# A minibinder against the META domain-containing protein of Shewanella sairae

The starting design is a 71-residue minibinder that sets its second helix, its third strand and the loop between them against the META domain-containing protein of Shewanella sairae. All structures and binding effects described here are predicted by computation, not measured at the bench.

Target sequence, possibly one domain of the protein: MKKLMLASTILLLSGCQSLSSENLETAIIGDWQIESVMGTPVVDSPASLKFDVDGRVAGNNSCNNFFGQYGVEGNDIKLTAKGSTRMMCPESLMRQANSIDRAIPLIALGETNMGQLELLDVTGKTVFVLNKL

Starting binder: DLIGPTYPFFLEDGTLAIVTFFATPEQYEEVMKEYEEELKKRNLTSKEQMDLLLDLLMDNGVDFIIDVYPN

A model of the two together, with the target as the first chain:
Amino acid sequence: MKKLMLASTILLLSGCQSLSSENLETAIIGDWQIESVMGTPVVDSPASLKFDVDGRVAGNNSCNNFFGQYGVEGNDIKLTAKGSTRMMCPESLMRQANSIDRAIPLIALGETNMGQLELLDVTGKTVFVLNKL
Amino acid sequence: DLIGPTYPFFLEDGTLAIVTFFATPEQYEEVMKEYEEELKKRNLTSKEQMDLLLDLLMDNGVDFIIDVYPN
């Protein structure tokens, strides 16, 4: 007679879950430099995002400043651009700016780790990698 | 039916910034009423006046474009 005992071996990892259980809503606040967009390094530009406590987001796409709103629920995040400047830049910065602009609506998830922010699409593919300023 | 009013701001660094926003007549009235009321209460720089307008546009779901002319 085989005893099928459900031994609840709760493997309590003795790590405190490093207690930097980083609430995305709080951890995202501040200024972030964009390091990459859709896996391509961002170069030669001040590309950035700034998340304010009031649900405002602002940024630079390498050429133009943009302004909008964001919302966070758990690890879900959505950005909505509302306005931008309309400046002309050298071709390489314009191409990079277009890449950043097209990537913003793809953002669906976020995670932070030790001064790095990853923004991901709905499938979990990396859209942006950012470093805290 | 969206209208596209434009508003110039002569910023303290010599920049001319022209804000164009795209609002229904109702959104336009609501934004401008609140904007004008706030301007009466506060002694704002041109930059601060522009920033107030942008905040009110975003609060009311109104999209905008800013044309920037340095000097």

Binder strand 3 pairs with the target through backbone hydrogen bonds from Phe64 and Ile66 to target Lys82, Ser84 and Arg86. Both side chains, along with Met58 of the binder helix, rest on target Phe67. Around them, binder aspartates form salt bridges with target Arg56, Lys82 and Arg86.

Each round mutates the baseline, the best binder so far, and mutations carry forward only when the variant ranks better.

## The strand and the loop before it

Round 1 tries I65T, at a strand position that leans on target Arg86. The variant ranks worse. Thr65 keeps the contact, but its smaller, more polar side chain may cover the arginine's hydrocarbon stem less well.

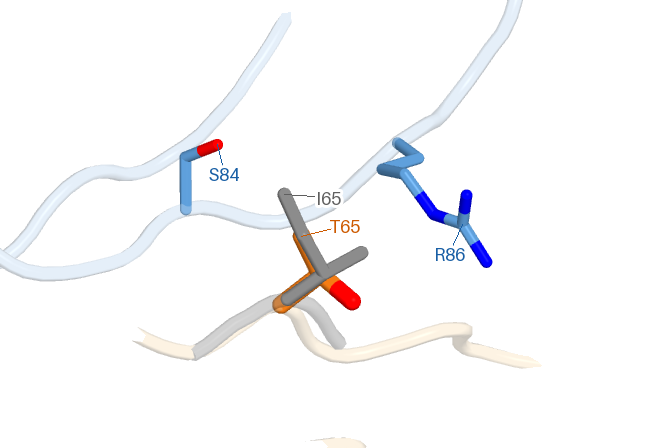
I65T beside target Ser84 and Arg86, with the old side chain in gray, the new one in orange and target residues in blue. The close-ups each come from a single predicted structure, whose polar contacts are dashed; the text goes by what most predictions agree on, which may be fewer bonds.

Round 2 combines D55N, V62I and D63V. Asp55 forms a salt bridge with target Arg56 and Asp63 with target Lys82, which Val62 only grazes. Predicted binding is reduced. Asn55 still hydrogen-bonds to the arginine, while Ile62 and Val63 hardly reach the lysine. Lost charge pairing is a plausible cause.

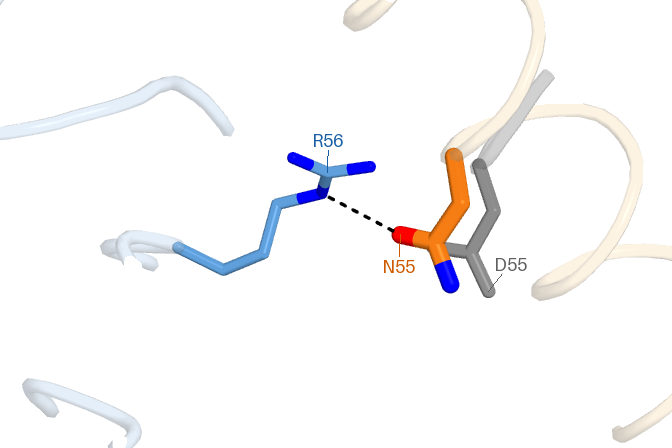
D55N beside target Arg56.

## The helix face and its surroundings

Round 3 pairs M58Q with I66T. Met58 lies across target Arg56, Phe67, Gly68 and Lys82, and Ile66 against target Phe67 and Thr85. The calculation strongly disfavors the pair and yields no reliable bound arrangement. Making both side chains polar probably undermines the hydrophobic cluster around the target's ring.

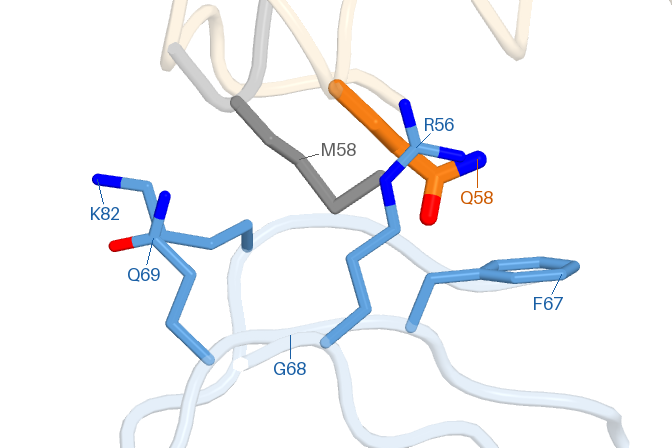
M58Q with target Arg56, Phe67, Gly68, Gln69 and Lys82.

Round 4 makes M58I alone, replacing the same methionine, which also has a backbone hydrogen bond to target Gln69. Predicted binding is improved, and Ile58 enters the baseline. It packs against target Arg56, Gly68, Gln69 and Lys82, and binder Gly61 gains a backbone hydrogen bond to that lysine. A stiffer hydrophobic side chain may lose less freedom on binding, offsetting the contacts given up.

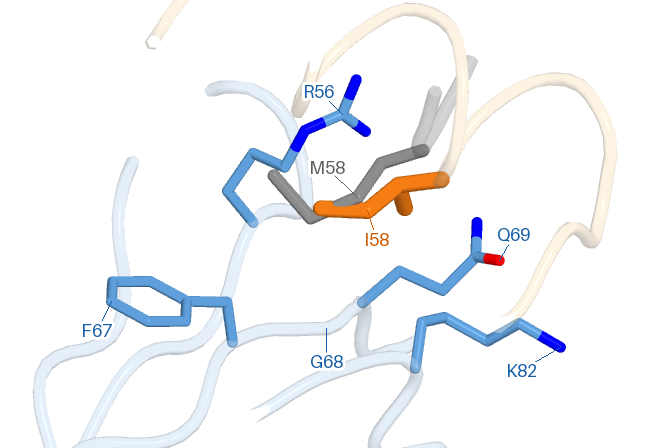
M58I with target Arg56, Phe67, Gly68, Gln69 and Lys82.

Round 5 applies I58M at that packing site and D63I at the salt bridge to target Lys82. This design ranks worse. Met58 resumes its earlier contacts, Gly61 loses its hydrogen bond, and Ile63 meets the lysine without a countercharge. Undoing round 4 probably contributes, leaving the share of D63I uncertain.

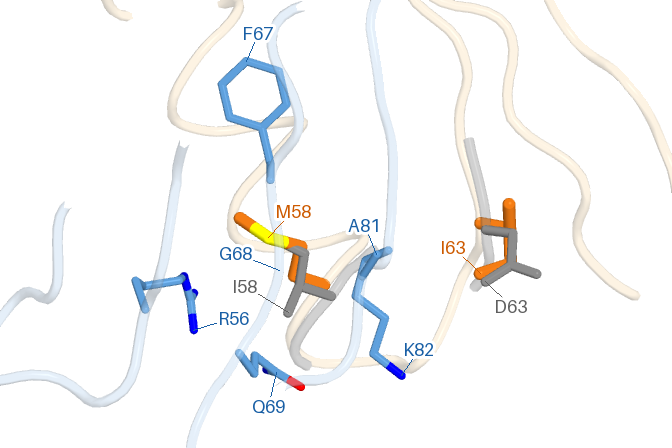
I58M and D63I with target residues including Arg56, Phe67 and Lys82.

## The loop and its flanks

Round 6 introduces V62F and I65V, where Val62 brushes target Lys82 and Ile65 rests on target Arg86. The combination is disfavored by the calculation. Phe62 remains peripheral and Val65 still meets the arginine, so the contacts offer little explanation. As in round 1, a smaller residue at 65 may pack less fully.

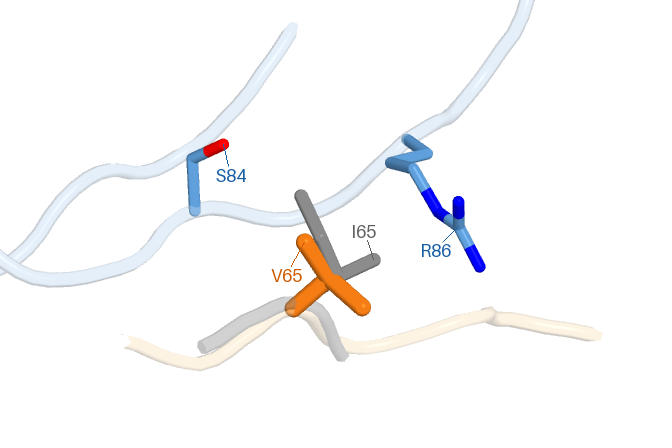
I65V beside target Ser84 and Arg86.

Round 7 brings together L54M, G61D and D63N. Leu54 has no consistent target contact, while Gly61 holds target Lys82 by a backbone hydrogen bond and Asp63 by a salt bridge. The variant ranks better, and all three mutations carry forward. Met54 reaches target Phe67, Asp61 takes over the salt bridge, and Asn63 hydrogen-bonds to the same lysine. Added hydrophobic cover and the rearranged polar contacts may both help, but their effects cannot be separated.

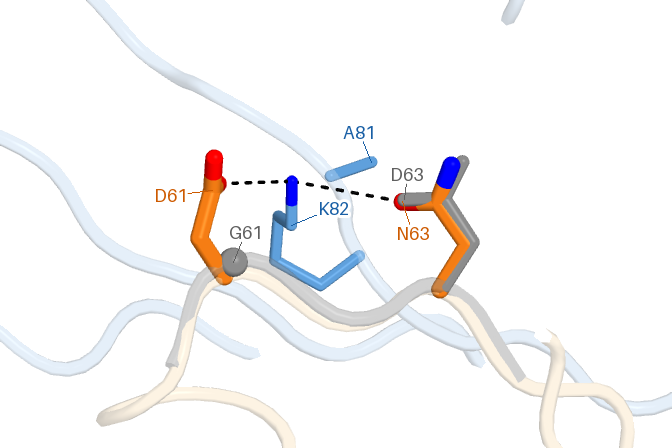
D63N and G61D beside target Ala81 and Lys82.

Round 8 tests D61K at that salt bridge, with I65Q at the packing contact on target Arg86. Predicted binding is sharply reduced. Gln65 both packs and hydrogen-bonds with the arginine, but Lys61 only skims target Gln69 and Lys82. Binder Asn63 loses its hydrogen bond, and Ile66 and Asp67 lose packing on target Phe67 and Arg86, respectively. Repulsion between the lysines is a likely contributor.

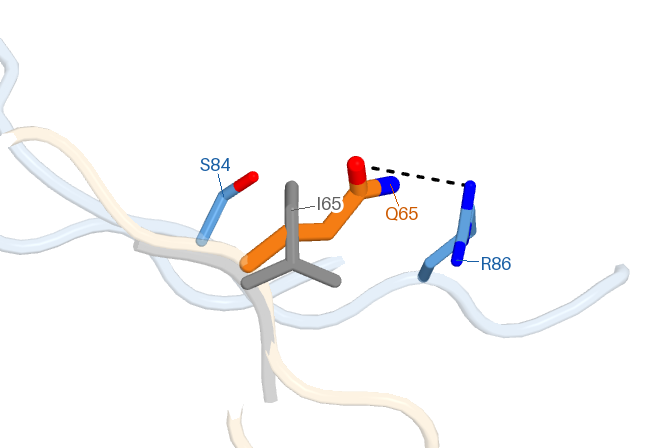
I65Q beside target Ser84 and Arg86.

## The cluster around target Phe67

Round 9 makes I58V. In this baseline, Ile58 touches target Arg56, Phe67, Gly68, Gln69 and Lys82. Valine ranks worse. It gains a backbone hydrogen bond to target Gln69 but stops packing against the arginine and lysine, and the Asp55 backbone bond and Asn63 hydrogen bond disappear. It seems too short to span the site.

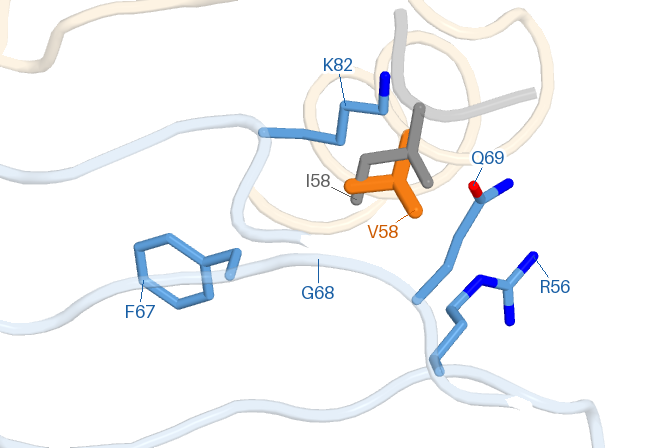
I58V with target Arg56, Phe67, Gly68, Gln69 and Lys82.

Round 10 couples I58M, at the same site, with N63G, at a hydrogen bond to target Lys82. The calculation disfavors the result. Met58 keeps the same packing partners and binder Asp59 gains a hydrogen bond to target Gln69, but Gly63 scarcely contacts the lysine. The missing bond and greater flexibility could account for the decline.

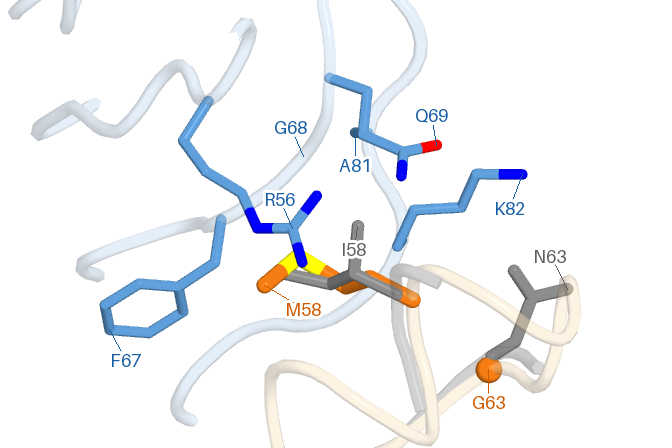
I58M and N63G with target residues including Arg56, Gln69 and Lys82.

Round 11 combines D55N, V62I and F64Q. Asp55 pairs with target Arg56, Val62 grazes target Lys82, and Phe64 covers target Phe67, Lys82 and Gly83. The design ranks far worse and cannot be placed on the target with confidence. Losing the aromatic ring may be costly, although the other mutations also appear in the disfavored variant of round 2.

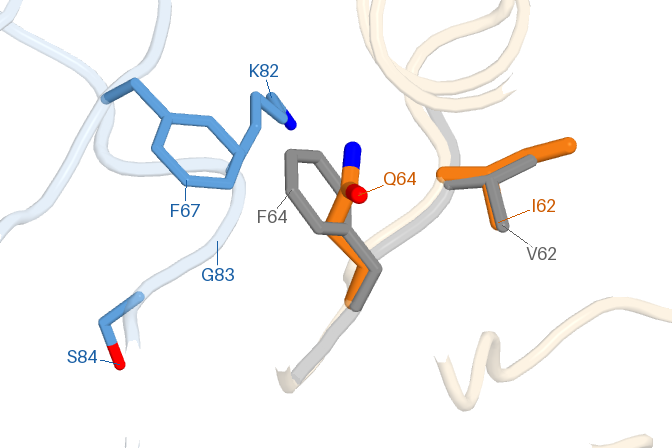
F64Q and V62I with target Phe67, Lys82, Gly83 and Ser84.

Round 12 makes M54L, F64Q and I66L, all at residues that touch target Phe67. Predicted binding is greatly reduced, again without a dependable model of the complex. The recurrence of F64Q suggests that the ring matters, but neither round isolates it.

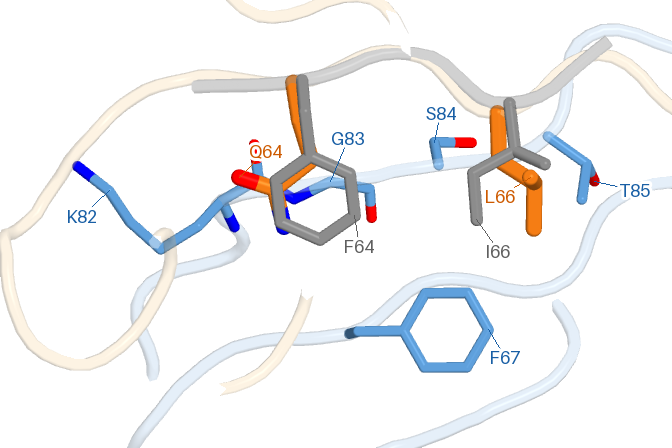
F64Q and I66L, laid onto the earlier design's pose, with target Phe67 and Lys82 through Thr85.

## The rim and beyond

Round 13 tries G4S in a loop and F10N in strand 1, where neither original residue keeps steady contact with the target. The pair is favored by the calculation and joins the baseline. Ser4 and Asn10 make no lasting contact either, so the interface does not explain the gain.

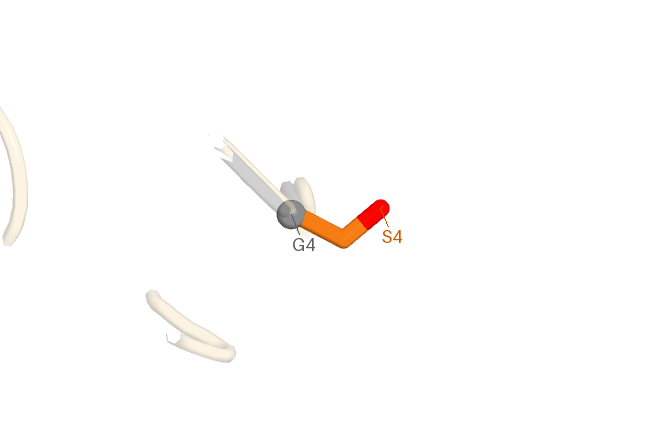
G4S, with no target residue near enough to draw.

Round 14 tests V68I, where binder Val68 lightly touches target Thr85. Predicted binding is essentially unchanged, and the baseline keeps valine. Ile68 makes the same glancing contact, so its extra carbon apparently adds little.

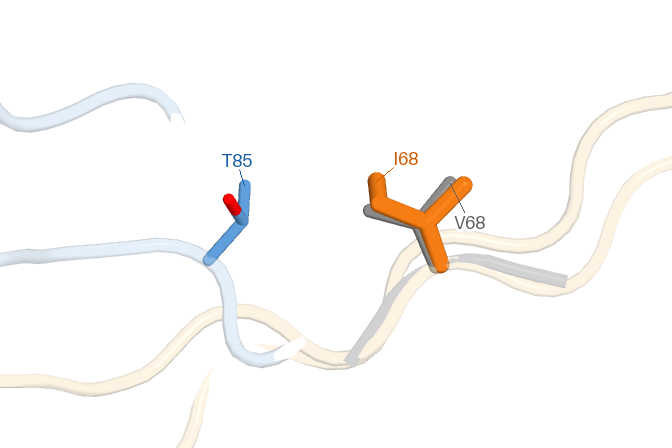
V68I beside target Thr85.

## The polar contacts at target Arg56 and Lys82

Round 15 introduces D55N, D59N and D61P. Asp55 and Asp59 form salt bridges with target Arg56, and Asp61 with target Lys82. The variant ranks far worse. The new asparagines hydrogen-bond to the arginine, but Pro61 hardly meets the lysine. Binder Asn60 gains a backbone hydrogen bond to that lysine as Asn63 loses its own bond, and Ile58 leaves target Phe67. Neutral hydrogen bonds seem a poor substitute for charge pairing, and proline may also distort the loop.

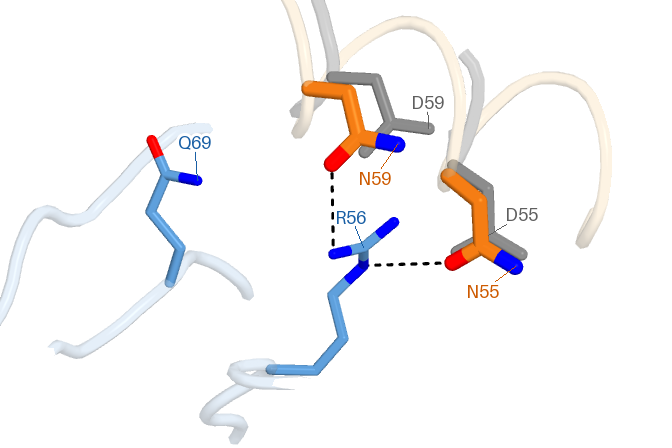
D55N and D59N beside target Arg56 and Gln69.

Round 16 pairs D55Y, at the salt bridge to target Arg56, with N63A, at the hydrogen bond to target Lys82. Predicted binding is reduced. Tyr55 lies against the arginine, Ile58 no longer does, and Ala63 only brushes the lysine. The ring's packing probably fails to repay the lost polar interactions.

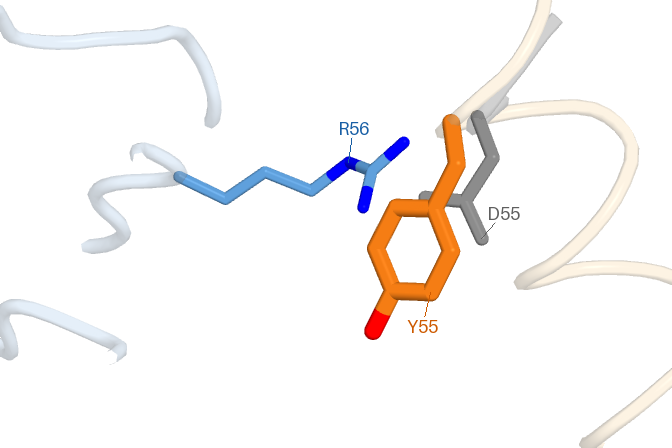
D55Y beside target Arg56.

## The interface as a whole

The best design comes from round 13 and carries G4S, F10N, L54M, M58I, G61D and D63N. It ranks far better than the start, and its interface is predicted with confidence.

Final binder: DLISPTYPFNLEDGTLAIVTFFATPEQYEEVMKEYEEELKKRNLTSKEQMDLLMDLLIDNDVNFIIDVYPN

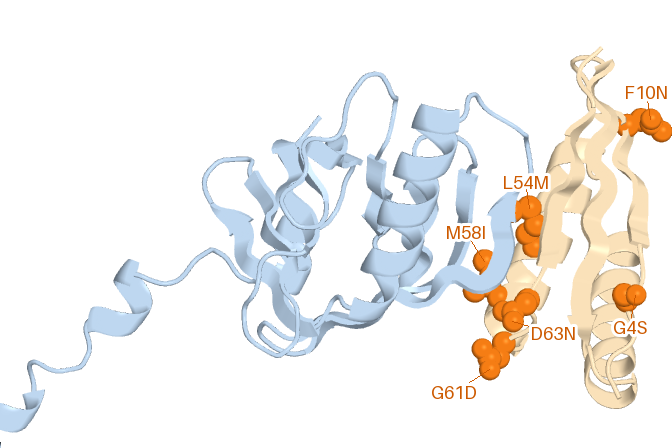
The final complex, with the target in pale blue, the binder in pale orange and side chains that differ from the start as orange spheres.

The predictions favor a binder that pairs a strand with target Lys82 through Arg86 and gathers hydrophobic side chains around target Phe67. Phe64 and Ile66 do both, joined on that ring by Met54 and Ile58. The clearest evidence is at position 58, where isoleucine outranks methionine and valine. Isoleucine is also preferred to threonine at 65.

Around this cluster, the predictions favor acidic partners for the target's positive charges: Asp55 and Asp59 for target Arg56, Asp61 with neutral Asn63 for target Lys82, and Asp67, never varied here, for target Arg86. Designs that neutralize or reverse these charges without a replacement, or put polar residues at 58, 64 or 66, are disfavored, though that evidence comes from combined mutations. Extra bulk at 62 or 68 shows no predicted benefit.